A minibinder against a Burkholderiales Lcl C-terminal domain

The surface this binder covers is rich in aromatic side chains. On one side, strands and neighbouring loops display tyrosines and tryptophans, with aspartates close by. On the other, loops present another tyrosine and tryptophan among arginines. The target is an Lcl C-terminal domain-containing protein from Burkholderiales, and the sequence shown may be just one domain of it.

Target sequence: MDTAVKPTPTVSGTPYAGGFYAGRINIEGEQYAIIVAPKAAGEVEAAWHKDVAAANSLSFFDGLANTKAMAEAGSEQAQRMLSMSIYGLSDWYLPSRDELELCYRNLKPTNEQNYCWRGDNPSSVPPGYAYSRNEPAQTTDSAFITGGAEAFEPEWYWTSTQNAGDPSYAWMQSFDGGDQYGYHKSYEYRARAVRRVLIIE

Starting binder, 86 residues: MELAERLHNFFLKRLPRPLPEEDQEIIREFFREFLNTEFEDEEDLERFIEEFFEENGLSHIAEMFFSRIMNAKENGEDFFEGEDER

The two are predicted to dock like this:
């Protein structure tokens, strides 16, 4: 059911496919546009999961598969995201580590320096590079800069990627300085739903 | 020593919540060993960090720790220049 849509944008923040275009990612040989949900409907604060039992959500790139695994393991946040209806679309999910790094890189809300050297994202198209103090730069999209209606807060956000070495932990992405960190699943932090659209050229 | 403490405090400041005291003690021990170790290259440093934190039950910290050390190095932070002190 790959319905024809408008051409994939080239500028992050562009309204597209029920949300906002955040860039391209490769998932097992297929390219997808990552679409960030509108903030009012798609950003929540919740625990990753109240139970520390392992979920089969270890993909760095496939957030949809991860979110389904979280929901099967009993995560209320994941179940809620999979049941969301935003603009009549119901295929929203919690982004994987690589998907959310893409969002930071392309929609960074602040003009503060980056604190993370690690910017390699083998899933992004093009692949990510090591950060410098000033790269990635703040987004130029007025809706996504700090204070904008759609902006990520300069805080920590949950990814759907569980920590492989310790099932009590899941990865987070900082929108304050680009760091990624494994943190205890039971704490409530921000999460922003995304969806993906297959790119057919 | 001051550099190591500044790095430790800088790392803790940006976390979403304070680490338990026992984990903070492990990180202090890491800085002590880090400052007393000569590394041949980035791969040697990364391996040291991964092994140290895995042995101490904190493998989930290793990647971020390596990334922040490298970021500080690439942005001209002076923590690698402690050898110039008297």

Every structure and binding effect described here is computed, not measured.

The binder meets the target through helix 1, the loop after it, and helix 4 with its trailing loop. Each trial changes the parent, meaning the best design so far, and is judged against it. Changes always refer to binder residues.

Trial 1. With S67→T, predicted binding is weaker than the parent's. S67, in helix 4, hydrogen-bonds to the backbone of target W117 and R118 and rests against R118. Threonine keeps the hydroxyl but branches next to the backbone, which may be awkward where two chains approach so closely. The variant has no reliable placement on the target, so this remains an inference. The starting design stays the parent.

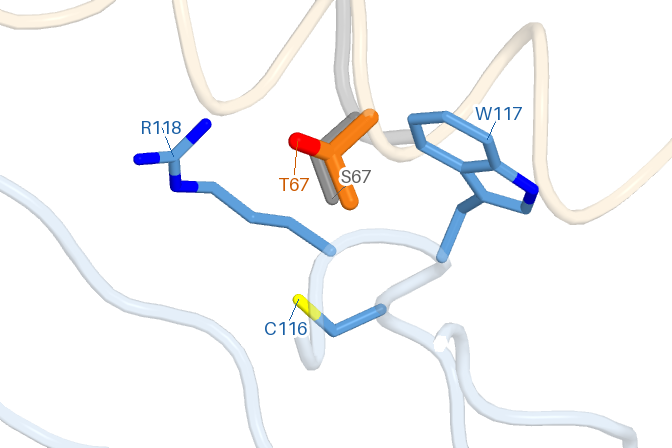
S67→T, with the variant laid onto the earlier design's pose, beside target C116, W117 and R118 (old side chain gray, new one orange, target residues blue). In every panel, a dashed line is a polar contact in that particular model; the text goes by what most predictions agree on, which may be fewer bonds.

Trial 2. For L15→V/H60→F, the computed verdict is a poorer binder. Loop residue L15 lies against target Y181, and H60 in helix 4 against target Y169. Valine has less reach than leucine, and phenylalanine lacks histidine's polar nitrogens. Either could matter, but the modelled complex is too uncertain to show how. Neither change is kept.

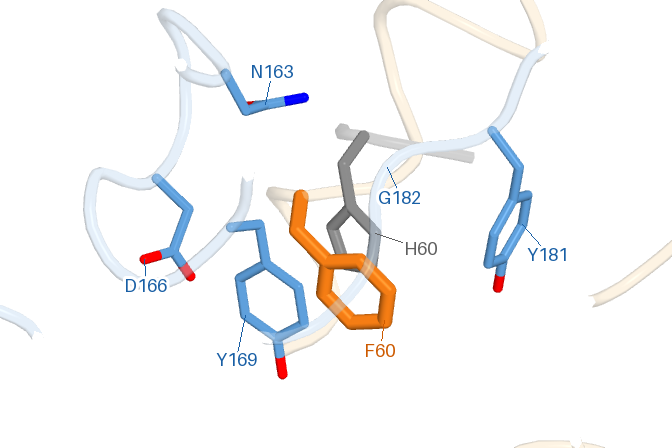
H60→F near target N163, Y169, Y181 and G182.

Trial 3. The predicted effect of R14→W/F66→L on binding is unfavorable. R14, in helix 1, forms a salt bridge with target D176, hydrogen-bonds to and leans on Y115, and bonds to W156 through its backbone. Tryptophan cannot supply the charge, while leucine removes the helix 4 ring that meets target W117. No dependable arrangement emerges to separate these possible costs, and the parent stands.

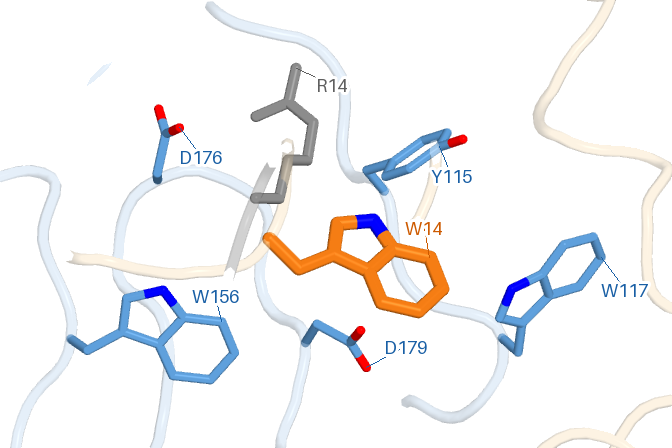
R14→W among target Y115, W117, W156, D176 and D179.

Trial 4. With F10→Y/R17→Q, predicted affinity improves greatly. In helix 1, F10 rests on target Y115, whereas Y10 only grazes it. In the loop, R17 lies along target Y183 and Y187 and hydrogen-bonds to Y189, whereas Q17 uses its backbone to bond to Y183 and Y189. Its neighbours gain too: binder P16 reaches target M172, and binder P18 meets Y187 and makes a backbone hydrogen bond to Y183. The loop seems to settle more snugly among the tyrosines, although neither change can claim the credit alone. This variant becomes the parent.

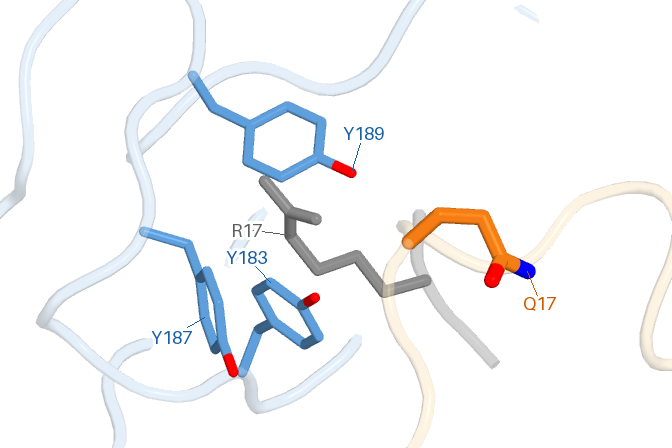
R17→Q beside target Y183, Y187 and Y189.

Trial 5. Modelled binding strength for R14→A/F66→Y falls below the parent's. A14 keeps the backbone bond to target W156 but gives up the D176 salt bridge and the contacts with Y115, which binder R68 now touches. Y66 sits against target W117 as phenylalanine does. The contacts suggest the missing arginine is the cost, though the changes are not separated. Both are dropped.

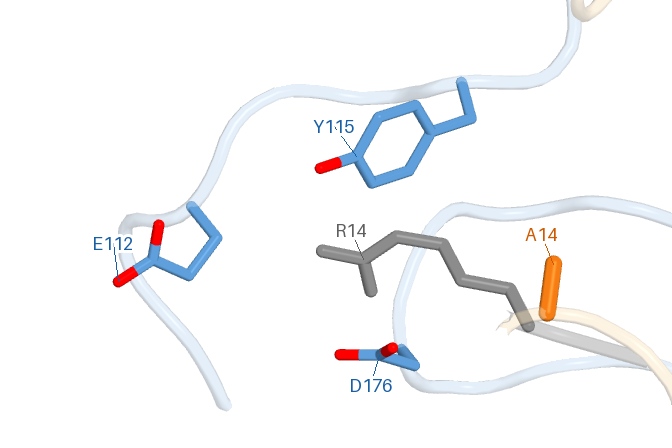
R14→A near target E112, Y115 and D176.

Trial 6. R14→M is judged a far poorer binder in the prediction, and its position on the target is unresolved. Methionine is long and flexible like arginine, but it cannot pair with target D176 or donate a side-chain hydrogen bond to Y115. Since this change comes alone, it suggests that length is not enough and that arginine's charged tip matters. R14 stays.

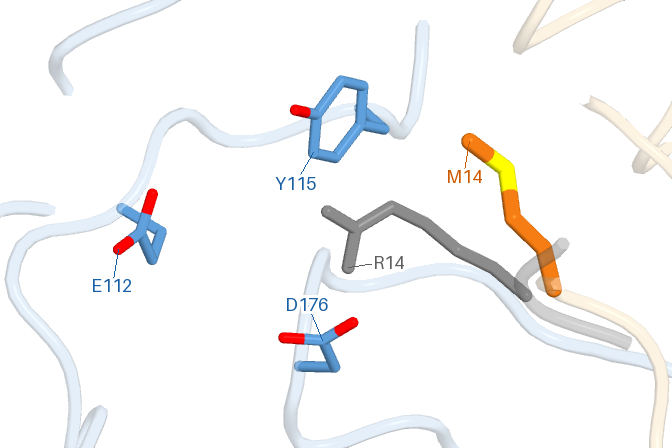
R14→M with target E112, Y115 and D176.

Trial 7. The expected effect of E63→D/S67→G on binding is strongly unfavorable. E63, in helix 4, forms a salt bridge with target R97 and lies against W171. The shorter aspartate loses both and pairs with R118 instead. G67 merely brushes target Y115 and W117, without serine's bonds to the W117 backbone, and glycine also tends to loosen helices. Binder H60 loses its backbone bond to target G182, and binder N71 its contact with C116. Helix 4 appears less well seated, and the parent is retained.

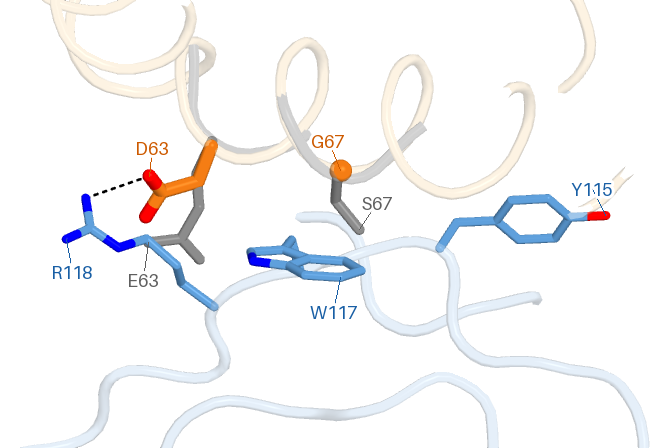
S67→G and E63→D, with the old binder laid onto the new pose, beside target Y115, W117 and R118.

Trial 8. With Y10→F, computed affinity drops sharply. Y10 only skims target Y115, and F10 makes no consistent contact. In the loop, binder P16 leaves target M172, and binder Q17 loses its backbone bonds to Y183 and Y189, though it gains another hydrogen bond to Y189. This reversal shows that R17→Q alone does not deliver the gain of trial 4. The hydroxyl of Y10 may help position the loop, but its direct contacts do not explain the effect. Y10 stays.

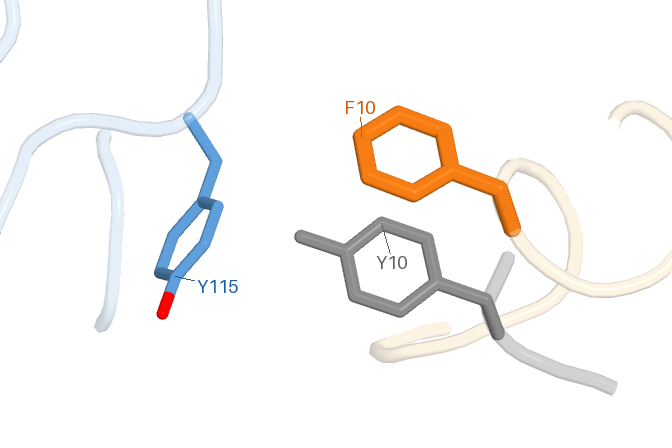
Y10→F next to target Y115.

Trial 9. Predicted binding for M64→N/S67→Y is stronger than the parent's. M64, in helix 4, rests against target D179 and Y181. Asparagine keeps the Y181 contact and hydrogen-bonds to D179 and the Q180 backbone, plausibly a better match for this polar spot. Y67 preserves the backbone-to-backbone bond with target W117 and lays its ring against W117 and R118. Binder R14 trades its hydrogen bond to target Y115 for one to S174 and adds a salt bridge to D179, while binder N71 loses a bond to the N114 backbone. The gain belongs to the pair, and both changes enter the parent.

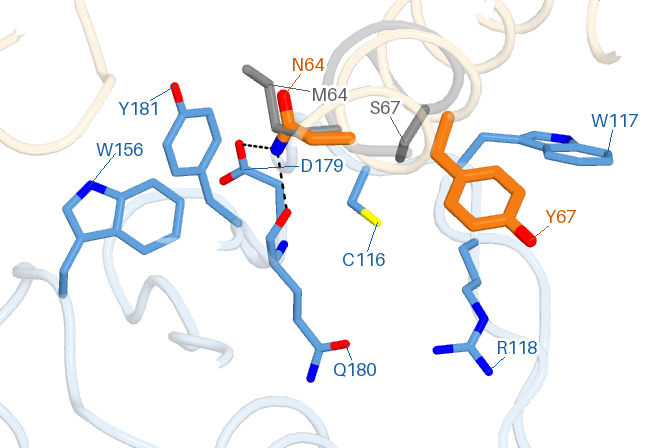
S67→Y and M64→N among target W117, R118, D179, Q180 and Y181.

Trial 10. For H60→L/N71→Y, the modelled verdict is a much weaker binder. L60 still touches target Y169 and G182 but lacks the backbone bond to G182. N71, in helix 4, contacts target Y115, C116 and W117, and the larger tyrosine extends this to N114, S132 and R133, with hydrogen bonds to the N114 and R133 backbones. Elsewhere, binder N64 loses its bond to target D179, binder R14 its bond to S174, and binder N75 its packing against R133. A broader contact at one position does not guarantee a better interface overall. The pair is rejected.

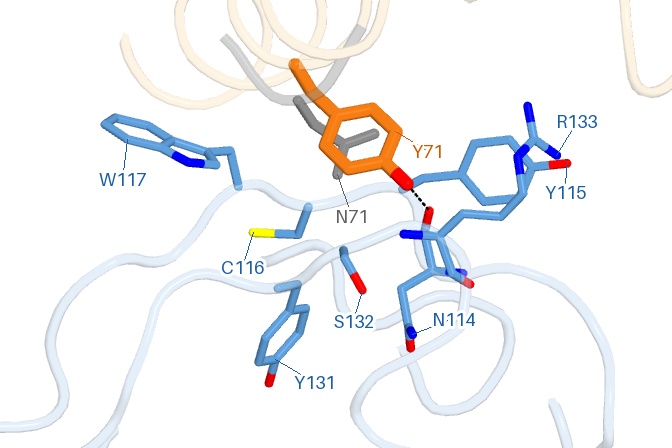
N71→Y beside target N114, Y115, C116, W117, S132 and R133.

Trial 11. The computed effect of N71→Y alone on binding is favorable. Where asparagine touches only target Y115 through W117, tyrosine spans Q113 through W117 plus S132 and R133, and hydrogen-bonds to Q113 and the N114 backbone. A large ring with a polar tip seems well suited to bridging these loops. Binder R14 again loses target S174, while binder N75 swaps its packing on target R133 for a backbone bond to it and contact with S132. The comparison points to H60→L as the liability in trial 10, at least alongside Y71. This variant is the new parent.

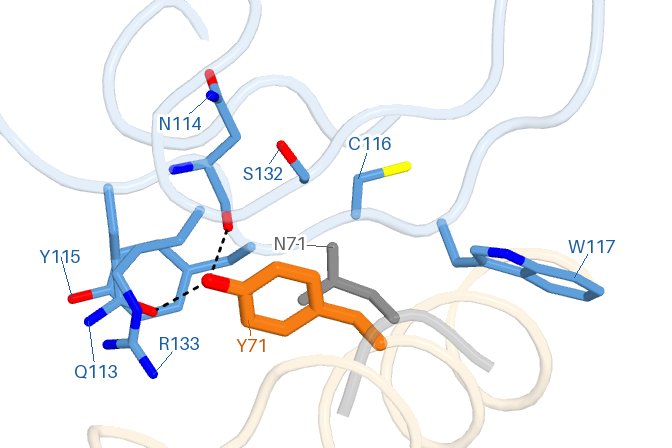
N71→Y with target Q113, N114, Y115, C116, W117, S132 and R133.

Trial 12. With I61→V, predicted affinity is about unchanged. Both side chains rest on target Y181 from helix 4, so the smaller hydrophobic residue appears sufficient. Binder Y71 and N75 lose contact with target S132 at no evident cost. With nothing gained, the parent keeps I61.

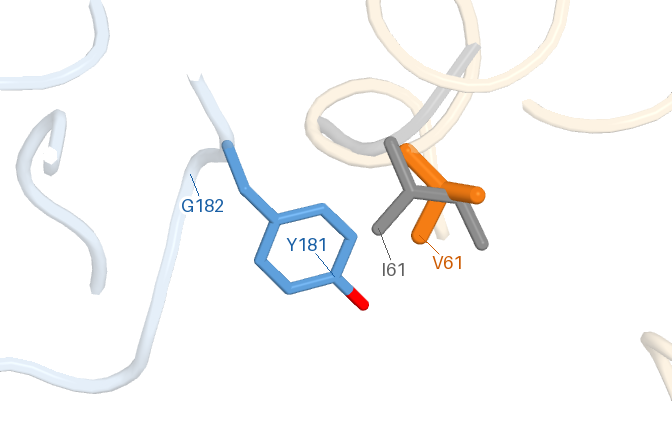
I61→V beside target Y181 and G182.

Trial 13. Expected binding strength for R14→S/E77→D is far below the parent's, and the binder finds no convincing placement. R14 now pairs with both target D176 and D179, which short, neutral serine cannot do. E77, in the loop after helix 4, forms a salt bridge with target R133, and aspartate might fall short of it. Trial 6 makes the loss of arginine a likely contributor, while the role of position 77 stays open. Both changes are discarded.

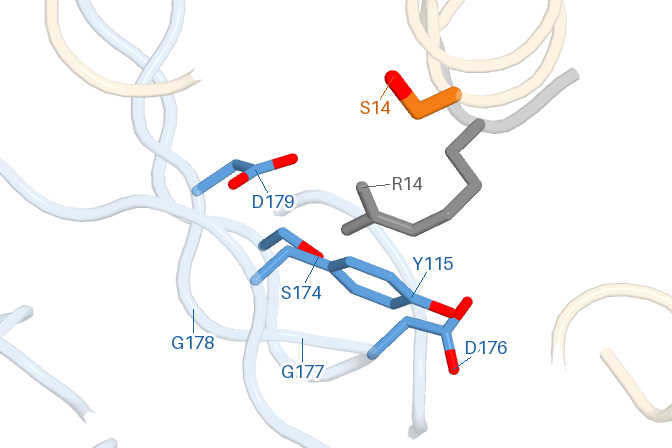
R14→S near target Y115, S174, D176 and D179.

Trial 14. The prediction rates P18→K/N75→A a much poorer binder. P18 rests on target Y187 and bonds to Y183 through its backbone, and lysine would remove the ring that stiffens this loop. Alanine would shrink the helix 4 side chain that meets target S132. Without a trustworthy complex, the loss cannot be assigned to either change. The parent stands.

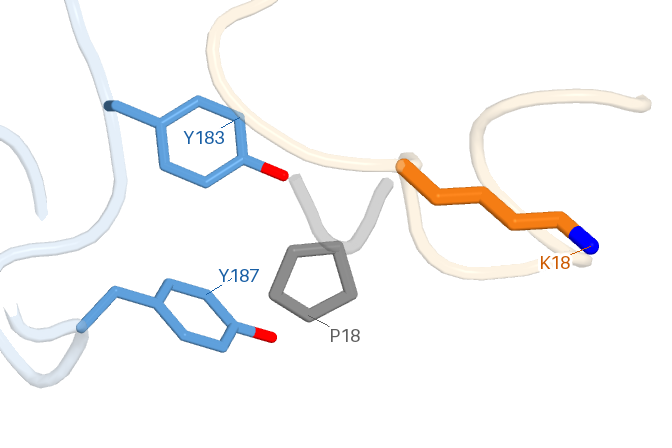
P18→K beside target Y183 and Y187.

Trial 15. The predicted effect of E63→K on binding is severely unfavorable. Lysine puts a positive charge where glutamate pairs with target R97, with R118 also nearby. Repulsion is a natural inference, although the variant's placement is too doubtful to confirm it. E63 stays.

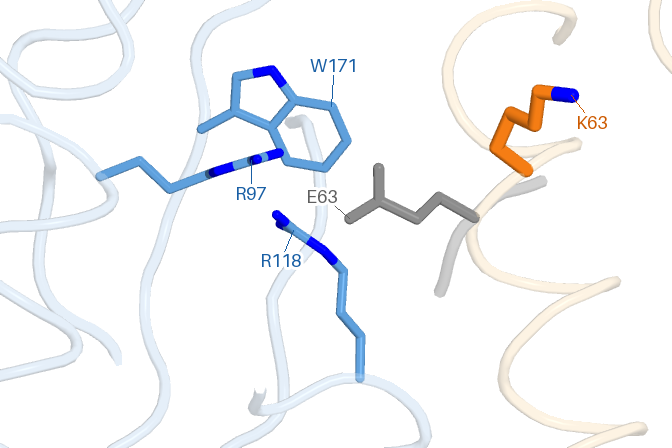
E63→K among target R97, R118 and W171.

Trial 16. With Q17→H/Y71→L, modelled affinity is badly compromised. Q17 bonds to target Y183 and Y189 through its backbone, so histidine could interfere indirectly by reshaping the loop. Leucine lacks both the ring and the hydroxyl with which Y71 engages the target loops around Q113 and R133. No clear binding arrangement distinguishes these possibilities, and neither change is kept.

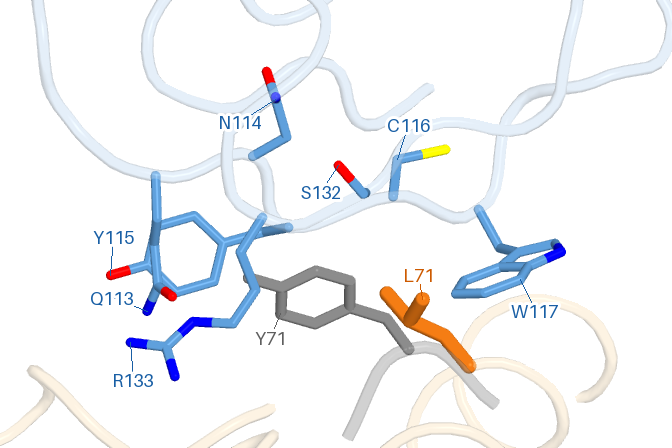
Y71→L beside target Q113 through W117, S132 and R133.

Trial 17. Computed binding for I61→P/Y71→D is much weaker than the parent's. Proline replaces the side chain that meets target Y181 and, lacking a backbone NH, may distort helix 4. Aspartate puts a small, charged group where tyrosine covers a broad stretch of target loop. Both are plausible costs, but the complex is again unresolved. The parent is retained.

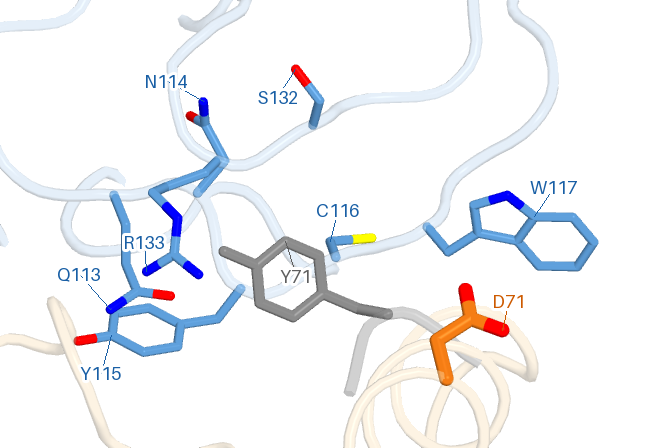
Y71→D, with the variant laid onto the earlier design's pose, beside target Q113 through W117, S132 and R133.

Trial 18. For E63→L, the predicted verdict is a greatly impaired binder. Leucine loses the salt bridge to target R97 and only brushes W171. Hydrogen bonds also disappear across the interface, from binder Q17 to target Y183, binder N64 to target D179, and binder N75 to target R133. Together with the aspartate and lysine variants, this suggests that the position needs a negative charge with glutamate's reach. The change is dropped.

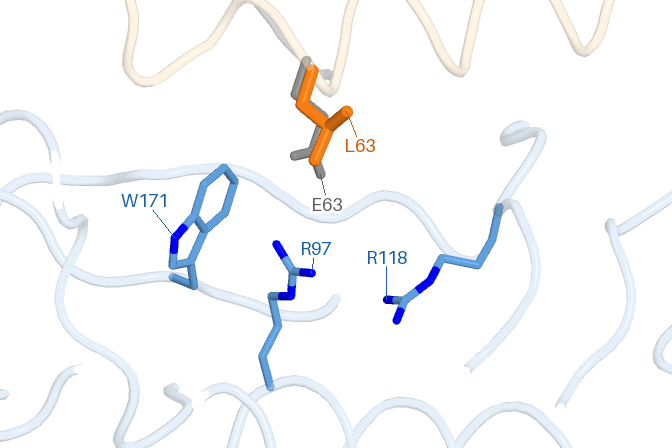
E63→L near target R97, R118 and W171.

The best design overall is the one from trial 11, carrying F10→Y/R17→Q/M64→N/S67→Y/N71→Y. It is predicted to bind far better than the start, with a confidently modelled interface.

Final binder: MELAERLHNYFLKRLPQPLPEEDQEIIREFFREFLNTEFEDEEDLERFIEEFFEENGLSHIAENFFYRIMYAKENGEDFFEGEDER

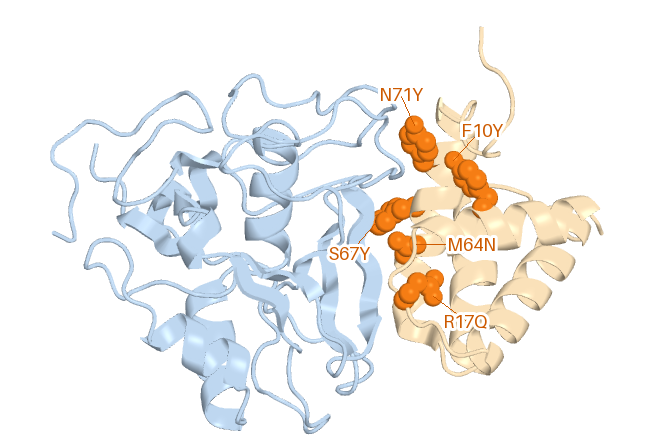
The final complex, with the target pale blue, the binder pale orange and the side chains that differ from the start as orange spheres.

For this target, the predictions favor two charged anchors on the binder: arginine at 14, facing target D176 and D179, and glutamate at 63, reaching target R97. In helix 4, they favor tyrosine at 71 across the target loops bearing Q113 and R133. They also favor the pairing of asparagine at 64, bonded to target D179 and Q180, with tyrosine at 67 against target W117. Binder F66 and M70 add further cover over that tryptophan. Histidine is preferred at 60, while either isoleucine or valine serves at 61 against target Y181.

The binder loop from L15 to P18 carries the rest of the interface, with its prolines against the target's aromatic rings and its backbone bonded to target Y183 and Y189. Here the predictions favor glutamine at 17 together with tyrosine at 10, even though Y10 has little direct contact.

The clearest things to avoid, by these predictions, are an uncharged residue at 14, a positive or hydrophobic one at 63, threonine at 67, phenylalanine at 10, and leucine at 60 alongside Y71. Shortening E63, putting glycine or proline in helix 4, and replacing P18 or Y71 also look risky, though those changes appear only in pairs.